# Recognition of a MoaD/ThiS family protein by a nanobody

The starting design was a 123-residue nanobody (VHH) directed at a MoaD/ThiS family protein from Thermoprotei. Every structure and binding outcome described here was predicted by computation, and none was measured.

Target sequence: MRLELITPTTGRVVKEVVLKGTVKLSDVVDAVFNELGVKMRYSDLEPYYLVVINGKQLEEGVRWDIIYLDDDDYVVIIPFASGG

Starting design: QLQLQESGPGLVKPSETLSLTCTVSGGSISSDYSVWGWIRQPPGKGLEWIGHIVSSGIADYNPSLENRVTISVDTSKNQFSLKLSSVTAADTAVYYCARILGVSGDEPEIGYRGQGTLVTVSS

Backbone model:
């Protein structure tokens, strides 16, 4: 799967992540942060970021630890609003 | 408009299996990373998350119940189901099927739920 992540801390990051079976979005984000050496967790982003999966925006309020991804998914995580 | 409707017996004998079905209408059970779950409210208590499932069949359960609970999905009927084995009086509750947005400990975050069905465990 591909994760595109845009934060003030990381800038724009695009990572290819190989999934074995179905994996939670929270785990993918945390794995990418760990790979980058960034001292953040998915929960630091969750309240403030939009999730777009395969070009479709995820419903607001859905927690990232119940979003199940497959290896062919393309996820974009962008700030909802970051001060303007 | 999305609607969820519980069906199944309202009375179950102790030690038997509680079995409920949720029929989803006004939308597809397979849509858009949706998570479908069962929650219950025992008399005078708060809501308790039982478990949830996605249309691919991946399920997650409340650890306090996981030894007794099975949730299944039938995408061809647009339905998902609950089986809770070895019931006791403590399992008497109003049971709801729901579209789940999240779980915090044992507390579900609910986007949409059914009307609820009372299941009484009594001899």
């Amino acid at each position: 799967m591909r994760l595109e992540l845009i934060t003030p801390t990381t800038g724009r990051v695009v990572k290819e992540v190989v999934l074995k079976g179905t994996v939670k979005l929270s785990d993918v984000v945390d794995a990418v942060f760990n790979e980058l050496g960034v001292k953040m967790r998915y929960s630091d982003l969750e309240p403030y970021y939009l999730v777009v999966i395969n070009g479709k925006q995820l419903e607001e309020g859905v927690r990232w630890d119940i979003i199940y991804l497959d290896d062919d998914d393309y996820v974009v995580i962008i700030p909802f609003a970051s001060g303007g | 408009q999305l609607q969820l409707q519980e069906s199944g017996p309202g009375l179950v004998k102790p030690s038997e299996t509680l079995s409920l079905t949720c029929t989803v209408s006004g939308g597809s059970i397979s849509s858009d990373y949706s998570v479908w779950g069962w929650i219950r409210q025992p008399p005078g208590k708060g809501l308790e998350w039982i478990g949830h499932i996605v249309s691919s069949g991946i399920a997650d359960y409340n650890p306090s119940l996981e030894n007794r609970v099975t949730i299944s999905v039938d995408t061809s009927k647009n339905q998902f189901s609950l089986k809770l084995s070895s019931v006791t009086a403590a399992d008497t509750a109003v049971y709801y099927c729901a579209r789940i947005l999240g779980v915090s400990g044992d507390e579900p975050e609910i986007g949409y739920r059914g009307q609820g069905t009372l299941v009484t465990v009594s001899s």

Residues are numbered sequentially along each chain, not by an antibody scheme. All three binding loops (CDRs) met the target. In CDR1, Asp32 formed a salt bridge with target Lys56, Tyr33 lay against Ile53 and hydrogen-bonded to Asn54 and Asp73, and Val35 rested on Ile66. In CDR2, His52, Val54 and Ile58 gathered around target Tyr68, with Ile58 also touching Thr22, while Asp60 paired with Lys24. In CDR3, Arg99 and Glu109 formed salt bridges with target Glu59 and Arg63, respectively, and Leu101 covered Val62 while bonding to Arg63, backbone to backbone.

Each mutant was made from the best design so far, and its mutations were kept only if predicted binding improved.

## 1. Y33R/E109D

With Y33R/E109D, predicted binding stayed about level, and neither mutation was kept. Arg33 lost the hydrogen bond to target Asn54 but still touched Ile53, reached Leu58, bonded to the Tyr68 backbone and formed a salt bridge with Asp73. The shorter Asp109 preserved the salt bridge to target Arg63. Gains and losses may have balanced.

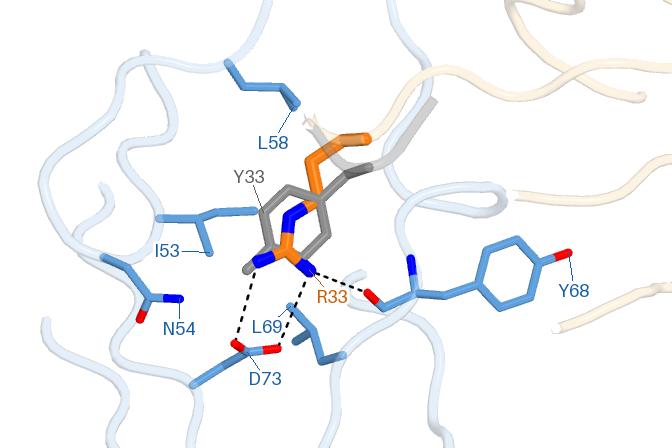
Y33R with the old side chain in gray, the new one in orange, and target residues including Ile53, Tyr68 and Asp73 in blue. The close-ups each come from a single predicted structure, whose polar contacts are dashed; a bond that most other predictions lack is treated as absent in the text.

## 2. Y33W/I100F

The binder with Y33W/I100F was predicted to fall far short of the starting design and could not be placed reliably on the target. Tryptophan lacks the hydroxyl that Tyr33 offered near target Asn54 and Asp73, and phenylalanine enlarged a CDR3 residue that had only grazed Ile66. Either ring might have crowded the interface.

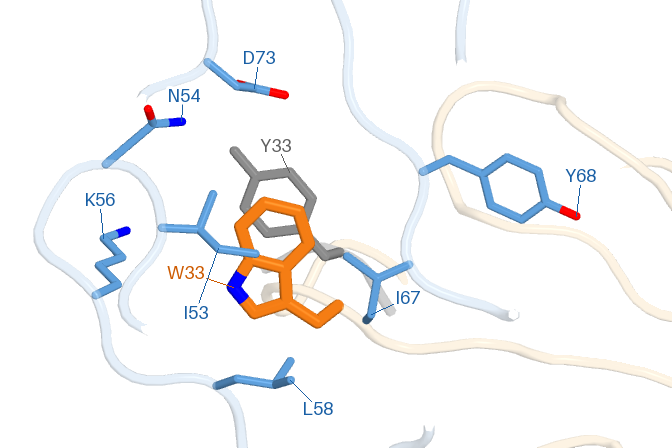
Y33W near target Ile53, Asn54, Tyr68 and Asp73.

## 3. H52F/L101Y

Following H52F/L101Y, the nanobody was expected to bind far more weakly, and no dependable binding mode emerged. Phenylalanine could not reproduce the hydrogen bond from His52 to target Tyr68. Tyrosine, longer and flatter than Leu101, may also have fitted poorly over target Val62.

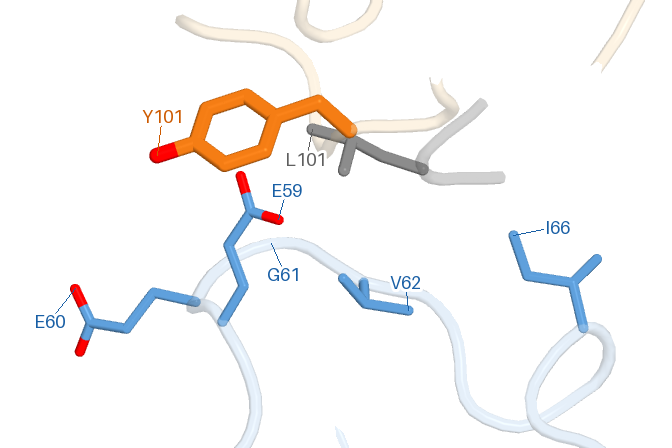
L101Y, overlaid on the earlier design's pose, near target Glu59, Gly61 and Val62.

## 4. Y33H/G102A

The Y33H/G102A mutations severely compromised predicted affinity and left the complex uncertain. Histidine may have been too short to span target Ile53, Asn54 and Asp73 as Tyr33 had. Gly102 in CDR3 had scarcely touched target Arg63 and Ile66, but alanine restricts backbone angles and could have reshaped the loop.

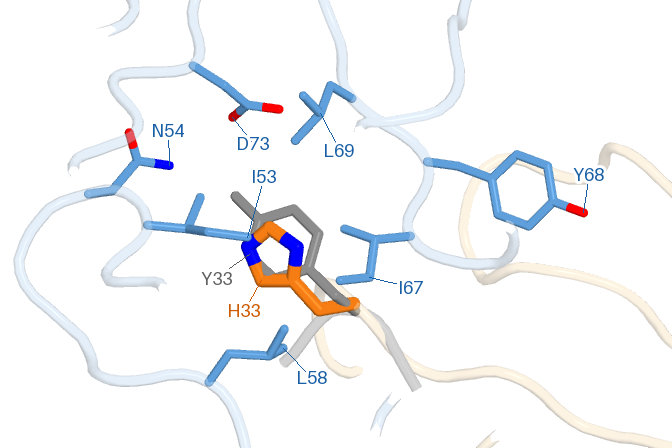
Y33H, overlaid on the earlier design's pose, near target Ile53, Asn54 and Asp73.

## 5. V103K

For V103K, computed affinity was reduced. Val103 in CDR3 had only brushed target Asp65, and although lysine can pair with aspartate, the mutant gave no trustworthy structure in which to look for such a bond. So marginal a contact did not explain the loss.

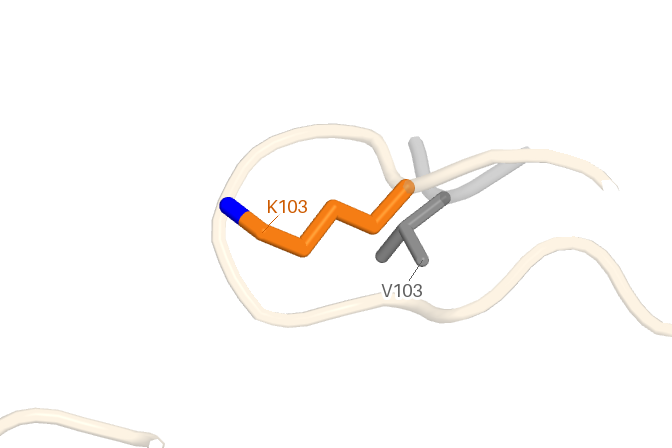
V103K, with no target residue close enough to be drawn.

## 6. H52I/I58N

With H52I/I58N, predicted binding dropped steeply, and the nanobody's position became unclear. Isoleucine removed the hydrogen-bonding ring that His52 had presented to target Tyr68, while asparagine put a polar amide where Ile58 had packed against Thr22 and Tyr68. Either mutation could have loosened the hold of CDR2 on this patch.

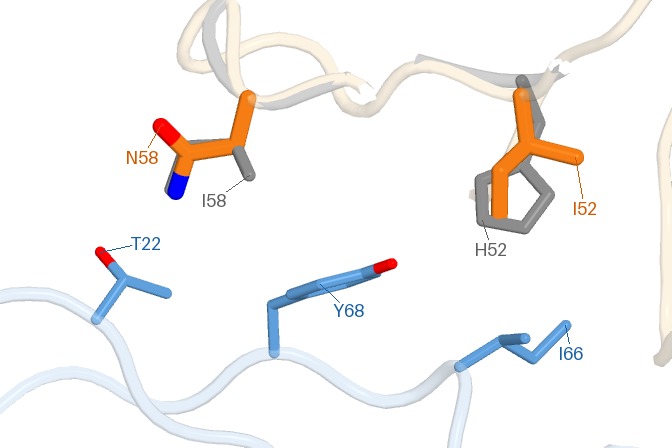
H52I/I58N, superposed on the earlier design's pose, with target Thr22, Ile66 and Tyr68.

## 7. V54W/G102E

The binder with V54W/G102E was predicted to perform far worse than the starting design, with no convincing fit to the target. Tryptophan may have been too large for the place of Val54 beside target Tyr68. Glutamate could in principle pair with target Arg63, but it also sacrificed the flexibility of Gly102 and brought charge near the nonpolar Ile66.

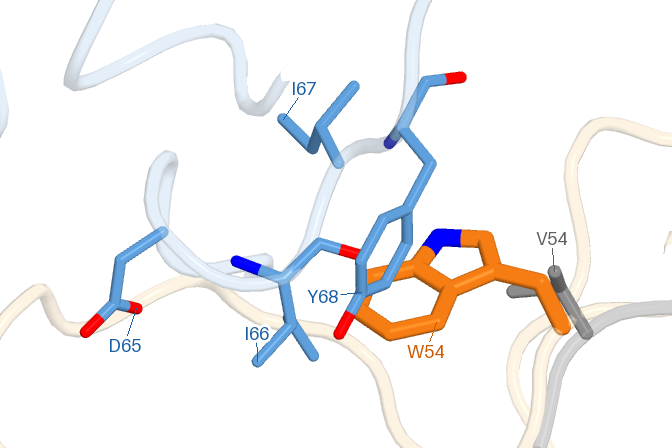
V54W, superposed on the earlier design's pose, with target Ile66, Ile67 and Tyr68.

## 8. D32G/Y33K

Following D32G/Y33K, the nanobody was expected to bind more strongly, and this mutant became the best design so far. Gly32 gave up the salt bridge to target Lys56, which gained a hydrogen bond from binder Ser31. Lys33 packed against target Ile53 and Ile67, bonded to the Tyr68 backbone and formed a salt bridge with Asp73. Binder His52 and Val54 lost their contacts with Tyr68.

Lysine's hydrocarbon stem and charged tip plausibly suited a nonpolar patch bordered by an acid, and glycine may have relaxed the loop. The separate contributions were not resolved.

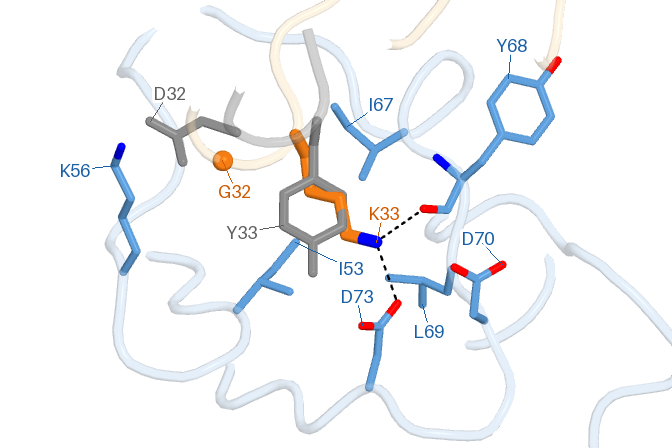
D32G/Y33K with target Ile53, Lys56, Ile67, Tyr68 and Asp73.

## 9. V35I/I58E

The V35I/I58E mutations sharply lowered predicted affinity relative to mutant 8, and no reliable complex was obtained. Isoleucine added bulk where Val35 already met target Ile66. Glutamate replaced the hydrophobic Ile58 beside target Thr22 and Tyr68, where stripping water from a carboxylate would probably be costly.

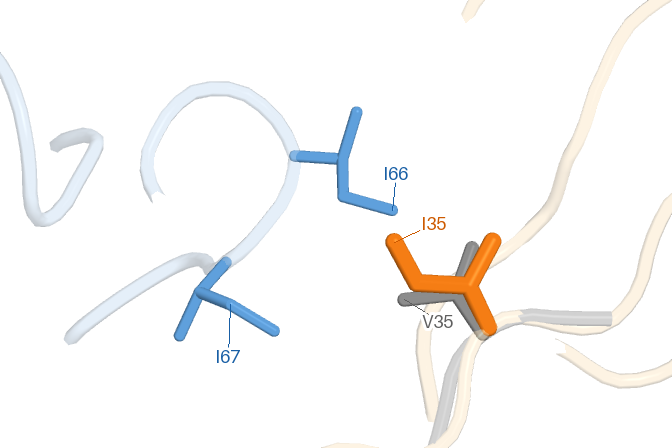
V35I, overlaid on the earlier design's pose, beside target Ile66 and Ile67.

## 10. L101E

For L101E, computed affinity was greatly reduced, and the binding mode was left undefined. Leu101 had covered target Val62 and hydrogen-bonded to the Arg63 backbone. Glutamate has the same backbone groups, so the loss probably came from substituting charge for hydrophobic packing, perhaps aggravated by repulsion from nearby target Glu59.

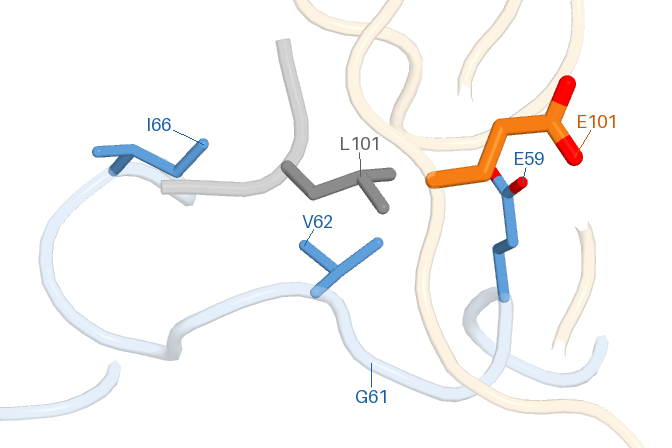
L101E, overlaid on the earlier design's pose, near target Glu59, Gly61, Val62 and Ile66.

## 11. K33Y/E109D

With K33Y/E109D, predicted binding rose, and this mutant, which retained Gly32, became the best design so far. The restored tyrosine sat differently from the original. It gave up the lysine's bonds to target Tyr68 and Asp73, packed among Ile53, Lys56, Leu58 and Ile67, and made main-chain hydrogen bonds with the backbone of Gln57 and Glu59.

Nearby, a backbone hydrogen bond from binder Ser30 to target Lys56 replaced the bond from Ser31, and Ser34 bonded to target Glu59. Binder Asp60 came against Tyr68, whereas Asp109 lost the salt bridge to Arg63 and found no lasting partner. Gly32 may have allowed CDR1 to settle into this arrangement, although an effect of E109D could not be excluded.

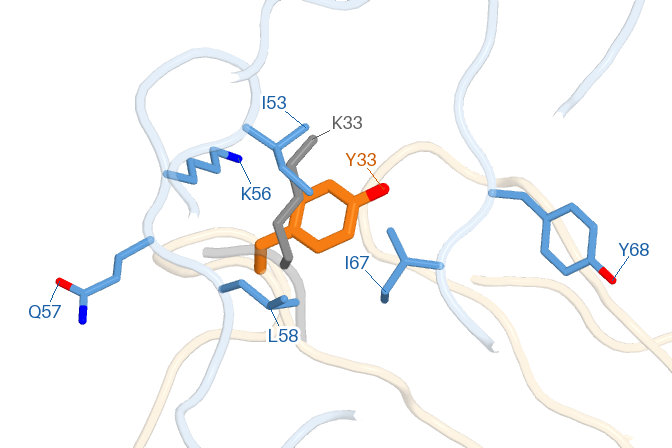
K33Y, with the old binder laid onto the new pose, among target Ile53, Lys56, Leu58 and Ile67.

## 12. V103Y

The binder with V103Y was predicted to trail mutant 11 by a wide margin. Val103 had rested against target Ile66, and Tyr103 did the same. The larger ring gained no new partner, but the contacts did not account for so large a loss.

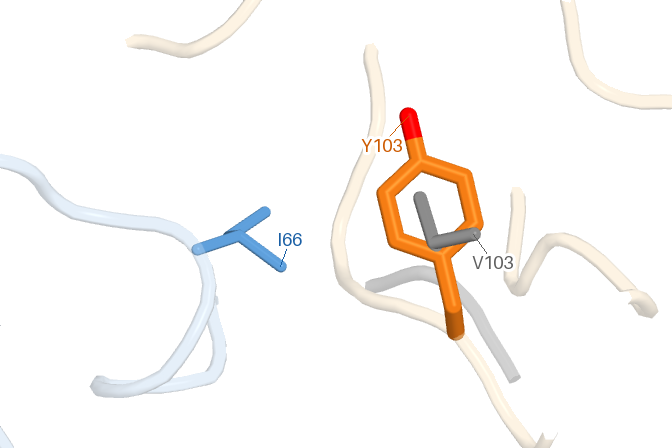
V103Y beside target Ile66.

## 13. V54L

Following V54L, the nanobody was expected to bind more tightly, and the mutation was carried forward. Val54 had no persistent contact with the target in mutant 11, whereas Leu54 packed against Ile67 and Tyr68. One extra carbon apparently gave it the reach to meet this hydrophobic surface, outweighing the loss of the contact between binder Asp60 and Tyr68.

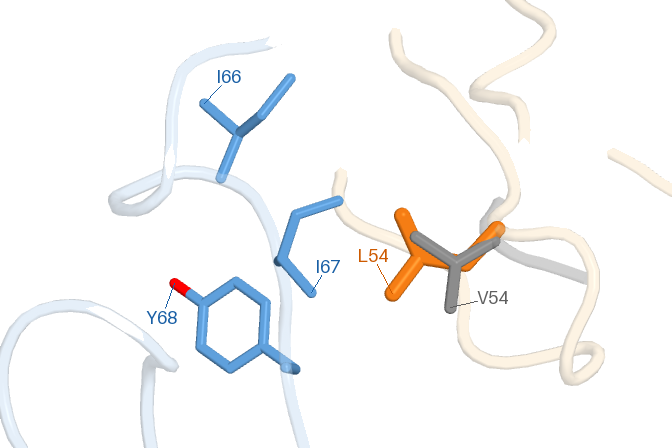
V54L with target Ile66, Ile67 and Tyr68.

## 14. Y33F/V35F

The Y33F/V35F mutations badly compromised predicted affinity relative to mutant 13, leaving no credible placement on the target. Phe33 retained the ring that had lain among target Ile53, Lys56, Leu58 and Ile67 but lacked its hydroxyl. Phe35 brought a much larger group to the contact with target Ile66. Crowding there was plausible, though the missing hydroxyl may also have mattered.

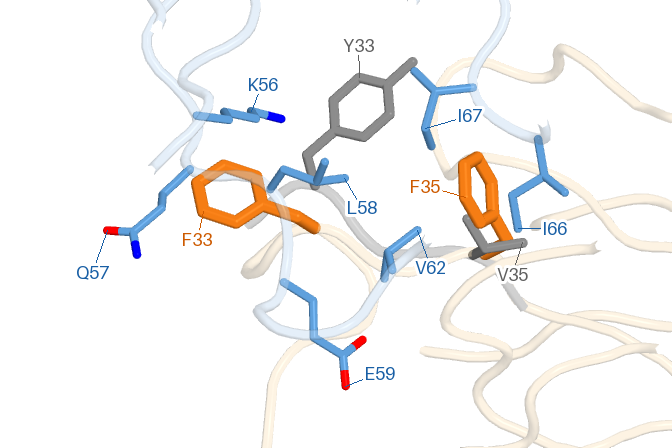
Y33F/V35F, superposed on the earlier design's pose, near target Lys56, Leu58, Ile66 and Ile67.

## 15. V103Y

For V103Y, now made alongside Leu54, computed affinity was reduced. Val103 only skimmed target Ile66 in mutant 13, while Tyr103 packed against it and added a backbone hydrogen bond to Arg63. These added contacts left the decline unexplained, but its direction agreed with the earlier substitutions at this position.

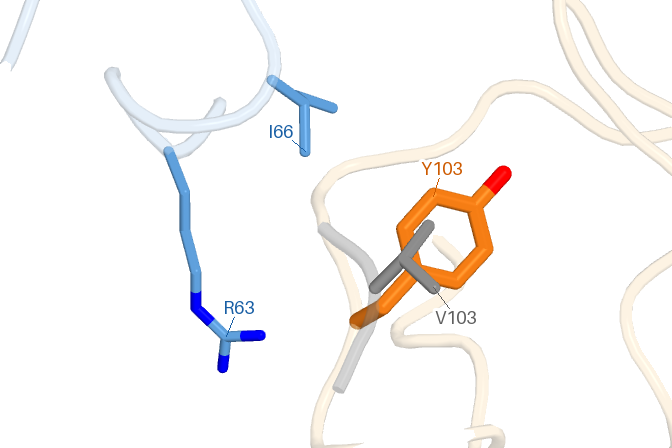
V103Y with target Arg63 and Ile66.

## 16. Y33R/I58V

With Y33R/I58V, predicted binding fell sharply, and the nanobody shifted on the target. Arg33 touched target Ile53 and bonded to Asp73 and the Tyr68 backbone, as in mutant 1, but lost the tyrosine's wider packing and its backbone bonds with Gln57 and Glu59. The hydrogen bonds from binder Ser30 and Ser34 disappeared, as did the contact of Leu54 with target Ile67.

Val58 met target Thr22 instead of Tyr68, which was now engaged by binder Val35 and His52. Arginine may have cost more here than in mutant 1 because there was a better CDR1 arrangement to lose, although I58V could have contributed.

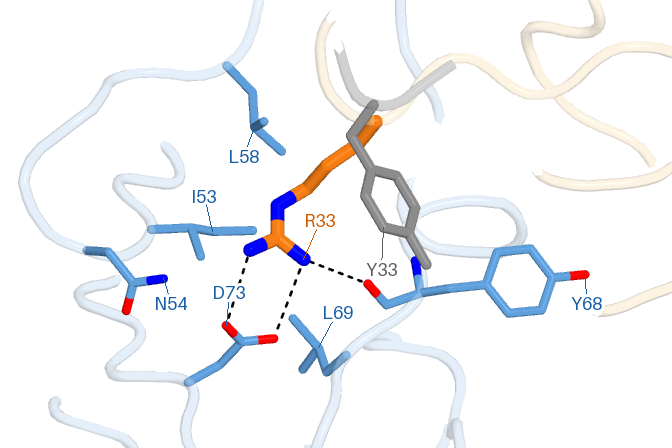
Y33R, with the old binder laid onto the new pose, near target Ile53, Tyr68 and Asp73.

## 17. S30D

The binder with S30D roughly matched the best design so far in predicted affinity, and the mutation was not kept. Asp30 made the same backbone hydrogen bond to target Lys56 as Ser30, and no salt bridge appeared. A main-chain contact was presumably indifferent to this exchange of side chains.

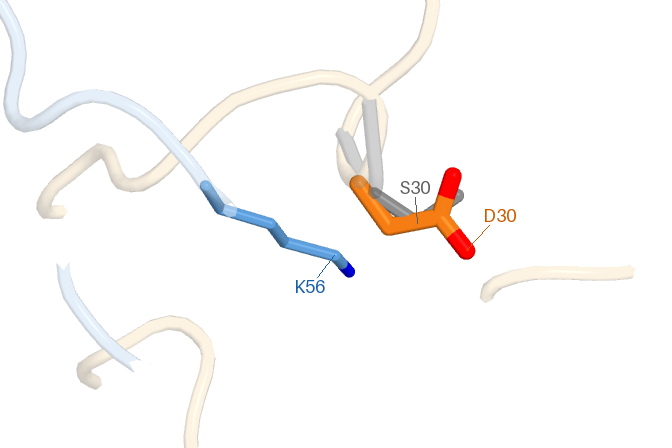
S30D beside target Lys56.

## 18. L54Y

Following L54Y, the nanobody was expected to bind far more weakly, and its orientation could not be established. Leu54 had fitted against target Ile67 and Tyr68, where a rigid aromatic ring was probably too large. Valine thus seemed too short and tyrosine too bulky, a reading consistent with the tryptophan in mutant 7.

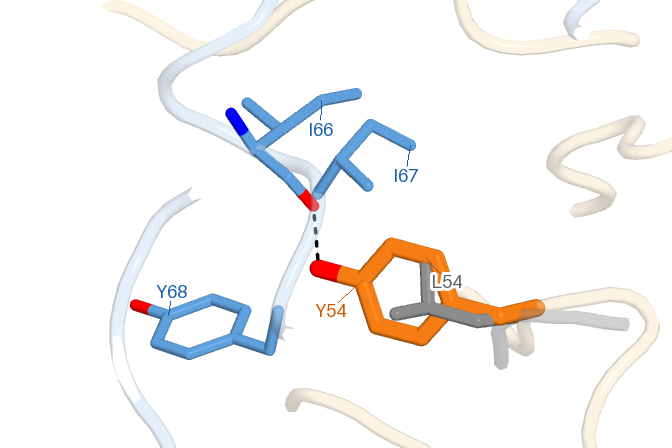
L54Y with target Ile66, Ile67 and Tyr68.

## The best design and what the target favored

The best design overall was mutant 13, which differed from the start by D32G/V54L/E109D. Its predicted binding was far better than that of the starting design, and its interface was modelled with moderate confidence.

Final design: QLQLQESGPGLVKPSETLSLTCTVSGGSISSGYSVWGWIRQPPGKGLEWIGHILSSGIADYNPSLENRVTISVDTSKNQFSLKLSSVTAADTAVYYCARILGVSGDEPDIGYRGQGTLVTVSS

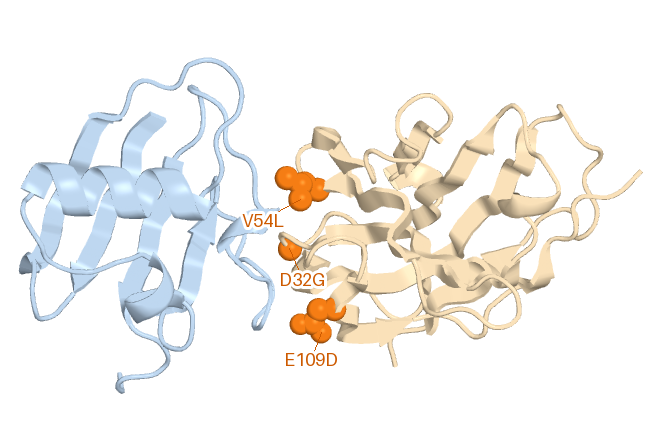
The whole final complex, with the target in pale blue, the binder in pale orange and the side chains that differ from the start as orange spheres.

The predictions favored a binder that combined backbone hydrogen bonds with closely sized hydrophobic side chains. In CDR1, this meant Tyr33, preceded by glycine, packing among target Ile53, Lys56, Leu58 and Ile67 and pairing with the backbone of Gln57 and Glu59. The target stretch from Ile66 to Tyr68 was best covered by the aliphatic Val35, Leu54 and Ile58 together with His52. In CDR3, a nonpolar Leu101 lay over target Gly61 and Val62 and bonded to the Arg63 backbone. Polar support came from binder Ser30 at Lys56, and from Ser34 and the positively charged Arg99 at Glu59, although the last two binder positions were never varied.

Single mutations argued against an acid at binder position 101, tyrosine at 54, and lysine or tyrosine at 103. Double mutants suggested, less firmly, avoiding extra bulk at 35, polar residues at 58, and replacement of His52 or Gly102. Added size was favored at position 54, where leucine appeared to close a gap, but new contacts alone did not ensure better predicted binding.